Side-chain replacements in an antibody Fv directed at a bacterial globin

The target is a globin from Pseudomonadota: MQNPHFEMLGGEEPIKNLVERFYFYMTTLPEAAGIRSMHEADLTHTKQVLVKFLVEWLGGPKVYSSERGHPRLRQKHLPFSIGEAERDAWMLCMKRAMDDVVPNDKLKQQMEQAFFKTADFIRNDR

The starting Fv, with VH and VL each numbered sequentially, is: VH: EVQLVQSGAEVKKPGESLKISCKGSGYTSSDFLIGWVRQMPGKGLEWMGMILPENGKTRYSPSFQGQVTISADKSITTAYLQWSSLKASDTAMYYCARWDDEEDAGAFGPWGQGTLVTVSS VL: DIVMTQTPLSSPVTLGQPASISCRSSQSLLSSYGFNALSWLQQRPGQPPRLLIYKASDRYSGVPDRFSGSGAGTDFTLKISRVEAEDVGVYYCMQLYSLPDTFGGGTKVEIK

All structures and binding outcomes described here are computed predictions, not experimental measurements.

The first mutant has threonine in place of VH Asp104 and aspartate in place of VL Leu99. Asp104, in CDR-H3, hydrogen-bonds to the target backbone from Leu73 to Gln75, while Leu99, in CDR-L3, meets target Leu78 and Asn124. The interface is predicted to bind far worse. No reliable pose emerges, possibly because an acid leaves a basic patch while another arrives beside a nonpolar side chain.

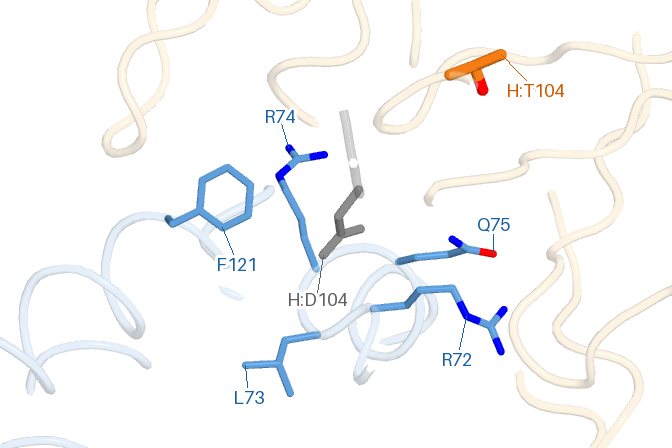
Threonine (orange) in place of VH Asp104 (gray), overlaid on the earlier pose, with target Arg72 to Gln75 and Phe121 in blue. Here and below, any dashes link polar atoms that lie close in one sampled model; a bond that most other predictions lack is treated as absent in the text.

Again from the start, isoleucine is put in place of VL Ala37, which has no stable contact, and phenylalanine in place of VL Tyr97, which hydrogen-bonds to target Arg74 and Arg126. The binding outlook is likely positive, and both replacements are carried forward. Ile37 reaches Arg74, while Phe97 keeps its backbone bond to Arg74 and lies against Arg126 without bonding to it. Added packing may outweigh the lost hydroxyl, though neither replacement is isolated.

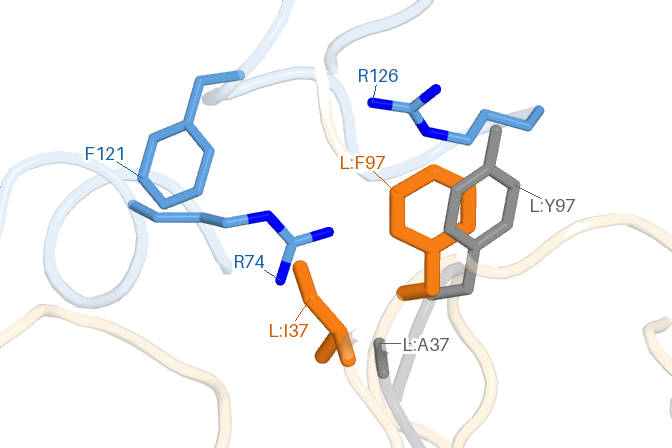
Phenylalanine in place of VL Tyr97 and isoleucine in place of VL Ala37, with target Arg74, Phe121 and Arg126.

Tryptophan in place of that VL Phe97 is paired with phenylalanine in place of VH Glu103, which grazes target His70 and Phe121. This mutant is predicted to lose affinity relative to the best design so far. Trp97 adds packing against target Arg74, but Phe103 finds no lasting partner, and VH Glu102 loses its backbone bond to target His70. A disturbed CDR-H3 or an oversized ring could be responsible.

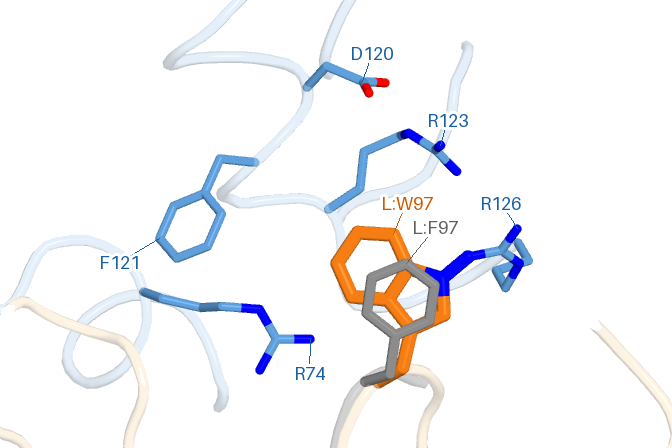
Tryptophan in place of VL Phe97, with target Arg74, Arg123 and Arg126.

The next mutant has isoleucine in place of both VH Asp104 and VL Leu99, and alanine in place of VL Ser32. The old residues all hydrogen-bond to target backbone: Asp104 at Leu73 to Gln75, Leu99 at Asn124, and Ser32 at Lys117 and Phe121. The modelled interface binds far worse, and the Fv cannot be placed with confidence. Nonpolar side chains cannot reproduce the bonds of aspartate or serine, which may explain the loss.

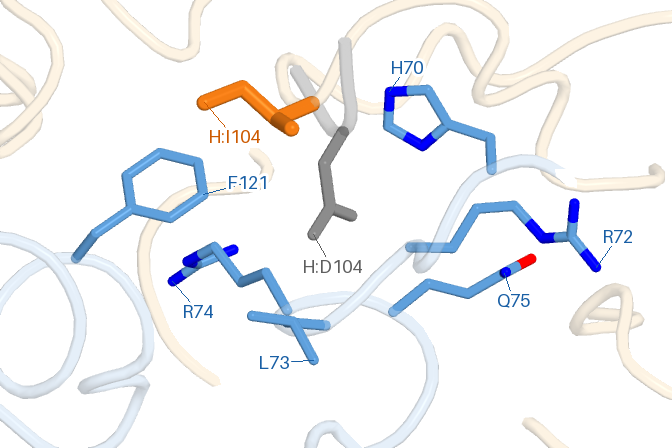
Isoleucine in place of VH Asp104, overlaid on the earlier pose beside target Arg72 to Gln75.

Glutamate in place of VH Arg59 is combined with glutamine in place of VL Phe97, the neighbour of target Arg126. Arg59, in CDR-H2, lies along target Pro79 and Ser81 and hydrogen-bonds to Asn124 and the backbone of Leu78 and Phe80. The predicted binding outlook is strongly negative, with no dependable pose. Glutamate cannot donate hydrogen bonds to carbonyls as arginine does, although losing the Phe97 ring may also matter.

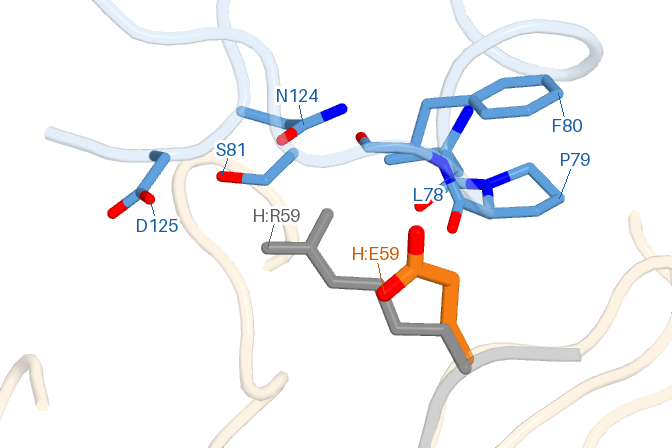
Glutamate in place of VH Arg59, overlaid on the earlier pose beside target Leu78 to Ser81 and Asn124.

Threonine in place of the same VH Arg59 accompanies isoleucine in place of VL Tyr33, a CDR-L1 residue that covers target Lys117, Thr118 and Phe121 and hydrogen-bonds to Thr118. The mutant is expected to lose much of its affinity, and its pose is uncertain. Threonine is probably too short to span the target loop, and isoleucine lacks both the ring and the hydroxyl that meet the helix.

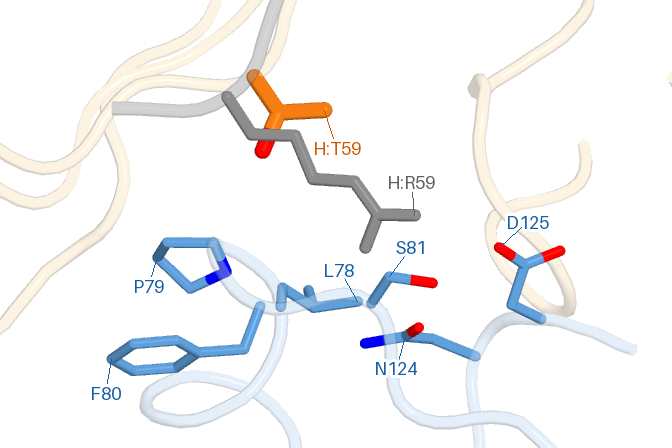
Threonine in place of VH Arg59, with target Leu78 to Ser81 and Asn124.

Valine in place of VL Leu99 is tested alone. The leucine rests against target Leu78 and shares a backbone hydrogen bond with target Asn124. The interface is predicted to bind better, and this becomes the best design so far. Valine keeps the backbone bond but gives up the Leu78 contact, so the contacts do not explain the gain. Perhaps the smaller side chain lets CDR-L3 settle more easily.

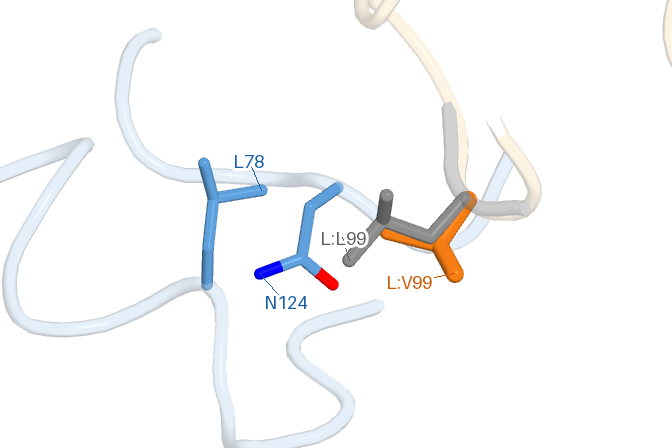
Valine in place of VL Leu99, with target Leu78 and Asn124.

Lysine is then put in place of VH Leu52, which brushes target Lys76 and Pro79, and phenylalanine in place of VL Ile37, which contacts target Arg74. The computed binding outlook is negative. Phe37 reaches target Phe121 as well as Arg74, but VH Asp31 and Phe32 lose their packing against target Lys76 and Arg72, respectively. The larger ring may displace the Fv, or Lys52 may repel the nearby Lys76.

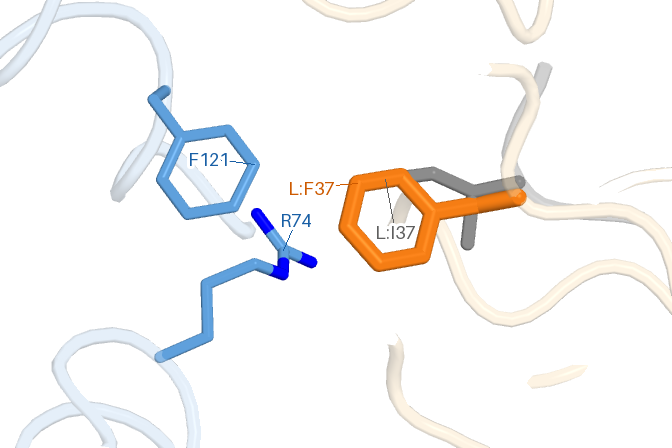
Phenylalanine in place of VL Ile37, with target Arg74 and Phe121.

Another mutant has aspartate in place of VH Phe32, which lies against target Arg72, and valine in place of VH Met50, which touches target Leu78. It roughly keeps its predicted affinity and is not carried forward. Asp32 forms a salt bridge with Arg72, and Val50 still meets Leu78, now joined by VL Val99. Charge pairing apparently substitutes for ring packing here.

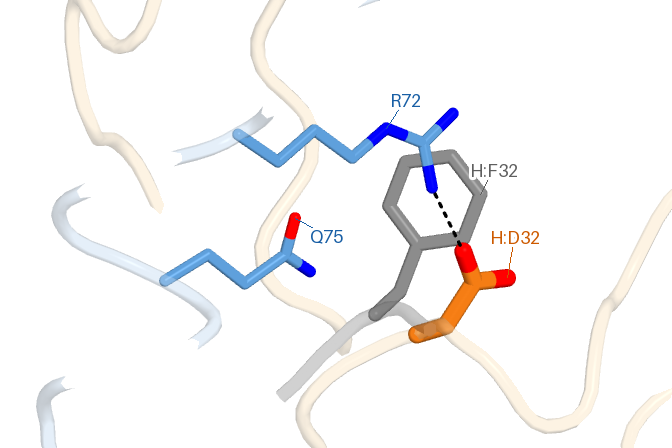
Aspartate in place of VH Phe32, with target Arg72 and Gln75.

Threonine in place of VH Arg59, the partner of the target loop around Phe80, now comes with serine in place of VL Gln27, which only skims target Arg126. The interface is predicted to bind far worse, and no trustworthy pose results. Since Gln27 makes so little contact, the loss of the arginine is the likelier cause.

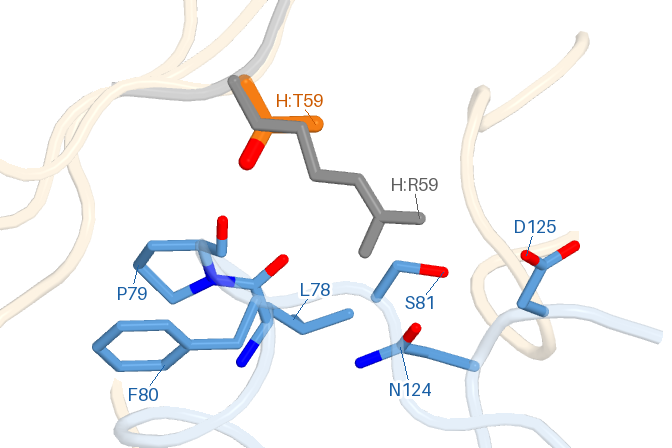
Threonine in place of VH Arg59, overlaid on the earlier pose beside target Leu78 to Ser81 and Asn124.

Lysine in place of VH Arg59 is paired with serine in place of VH Leu33, a CDR-H1 residue that sits against target Gln75, Leu78 and Pro79. The binding outlook is likely neutral, and neither replacement is kept. Lys59 touches only Pro79 and Ser33 retains only a backbone bond to Gln75, while VH Trp99 gains contact with target Arg74 and VL Gln27 bonds to target Arg126. Set beside glutamate and threonine, lysine suggests that length and positive charge matter more than arginine's particular hydrogen bonds.

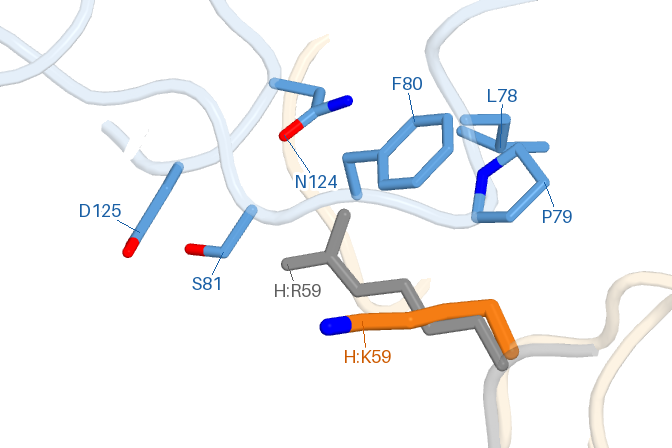
Lysine in place of VH Arg59, with target Leu78 to Ser81 and Asn124.

Aspartate in place of VH Glu103 shortens a CDR-H3 side chain that scarcely reaches target Phe121. The mutant is expected to keep about the same affinity, and the glutamate stays. Asp103 makes no persistent contact, consistent with a peripheral position that tolerates either acid.

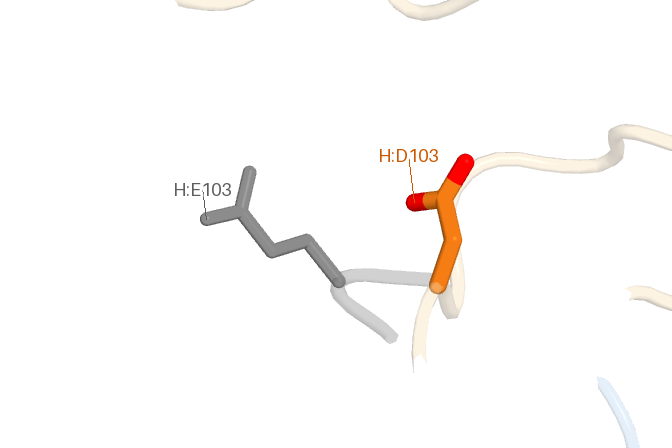
Aspartate in place of VH Glu103, with no target residue near enough to draw.

Aspartate in place of VL Phe97 exchanges the ring beside target Arg126 for a negative charge. The modelled interface binds worse. Asp97 keeps the backbone bond to target Arg74 and forms a salt bridge with Arg126, but VL Ser98 no longer packs there, and VH Glu102 loses its bond to target His70. The ion pair may not repay the cost of desolvating the carboxylate and removing the aromatic surface.

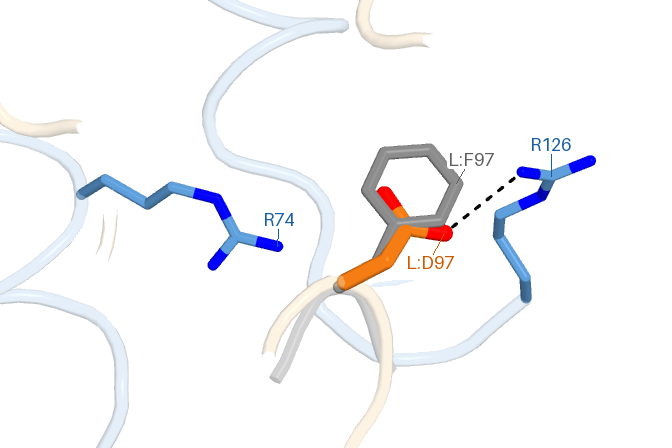
Aspartate in place of VL Phe97, with target Arg74 and Arg126.

Alanine in place of the same VL Phe97 is next combined with glutamine in place of VH Asp31 and tyrosine in place of VH Leu33. Asp31 forms salt bridges with target Arg72 and Lys76, and Leu33 fits against target Gln75, Leu78 and Pro79. Predicted affinity falls sharply, and the complex has no well-defined pose. Lost charge pairing, crowding by tyrosine and the missing ring are all plausible causes.

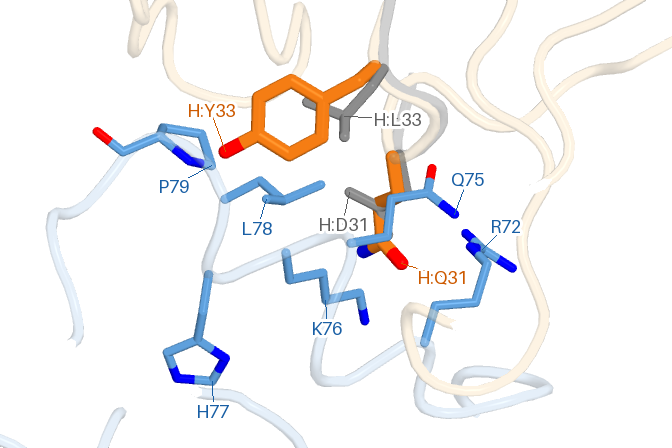
Tyrosine in place of VH Leu33 and glutamine in place of VH Asp31, overlaid on the earlier pose beside target Arg72 and Gln75 to Pro79.

Leucine is put in place of VH Glu102, whose backbone bonds to target His70, and histidine in place of VL Ser32, which bonds to the backbone of target Lys117 and Phe121. The predicted binding outlook is negative. Leu102 has no stable contact, His32 bonds instead to target Asp120, and VH Asp104 stops packing against target Arg74. Histidine may be too large to approach the helix as serine does, though the CDR-H3 replacement could equally contribute.

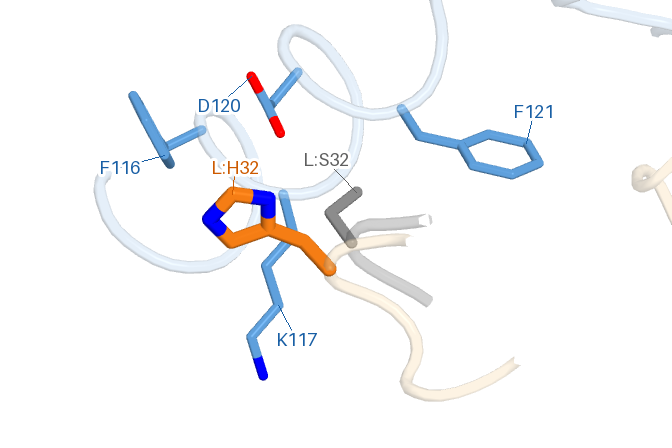
Histidine in place of VL Ser32, with target Lys117, Asp120 and Phe121.

A further mutant has serine in place of VH Thr58, glutamine in place of VH Trp99 and leucine in place of VL Val99. On the target, Thr58 grazes Pro79, Trp99 covers Gln75 and Leu78, and Val99 bonds to the Asn124 backbone. The interface is predicted to bind far worse. The pose shifts, leaving Ser58 and Gln99 without steady partners, and Leu99 touches target Arg74 and Asn124 without the backbone bond. Losing the indole probably compounds the return to leucine, already less favored than valine.

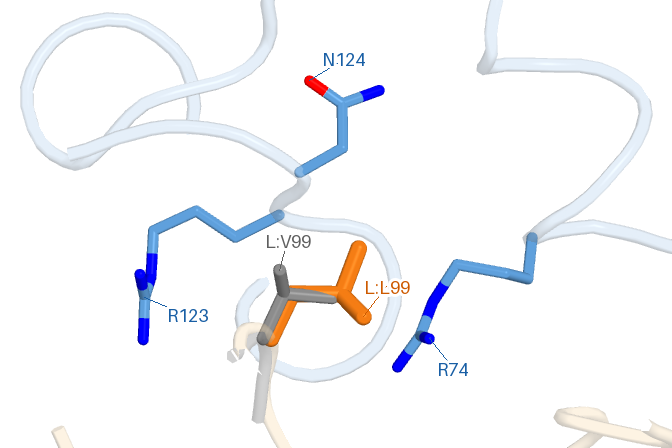
Leucine in place of VL Val99, with the earlier binder overlaid on the new pose beside target Arg74, Arg123 and Asn124.

Phenylalanine in place of both VH Ser29 and VL Asp101 is combined with histidine in place of VH Phe32. Ser29 brushes target Arg72, Phe32 rests against it, and VL Asp101 has no stable contact. The mutant is predicted to gain affinity, and all three replacements are kept. VL Phe101 packs against target Leu78, whereas Phe29 has no lasting partner and His32 only skims target Gln75. VH Asp31 leaves target Lys76 and engages Arg72 more closely, and VH Glu54 forms a salt bridge with that arginine. Either the added nonpolar packing or this rearrangement could underlie the gain.

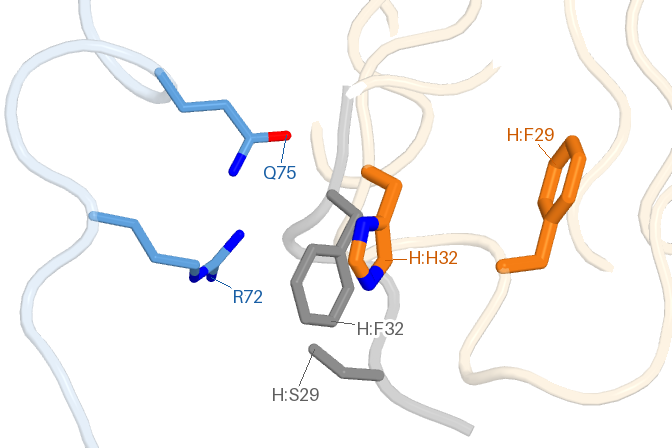
Histidine in place of VH Phe32 and phenylalanine in place of VH Ser29, with target Arg72 and Gln75.

This mutant is the best design overall, with a confidently modelled interface and far better predicted binding than the start. It carries VH Phe29 and His32 together with VL Ile37, Phe97, Val99 and Phe101: VH: EVQLVQSGAEVKKPGESLKISCKGSGYTFSDHLIGWVRQMPGKGLEWMGMILPENGKTRYSPSFQGQVTISADKSITTAYLQWSSLKASDTAMYYCARWDDEEDAGAFGPWGQGTLVTVSS VL: DIVMTQTPLSSPVTLGQPASISCRSSQSLLSSYGFNILSWLQQRPGQPPRLLIYKASDRYSGVPDRFSGSGAGTDFTLKISRVEAEDVGVYYCMQLFSVPFTFGGGTKVEIK

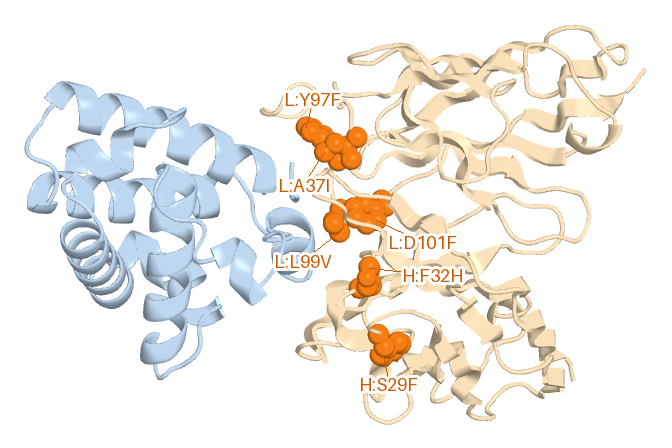
The final complex, with the target in pale blue, the Fv in pale orange and the side chains that differ from the start as orange spheres.

Taken together, the predictions favor a binder that surrounds target Leu78 with nonpolar side chains, here VH Leu33, Met50 and Trp99 and VL Phe101, and offers acids such as VH Asp31 and Glu54 to target Arg72. They favor a long, positively charged residue at VH 59, beside the target loop from Pro79 to Ser81. Along the target helix from Lys117 to Phe121, the preferred design has a small polar residue at VL 32 and aromatic rings at VL 33 and 35. CDR-L3 holds target Arg74 and Asn124 through its backbone, and fares best with phenylalanine at VL 97 and the compact valine at VL 99.

The predictions disfavor aspartate at VL 97, despite its salt bridge. Less certainly, because the replacements come in combination, they disfavor a short or acidic residue at VH 59, loss of VH Trp99, and larger side chains at VL 32, 37 and 97. They also favor leaving VH Asp104 in place: it is not among the steady contacts of the final complex, but both mutants that lack it are predicted to bind far worse.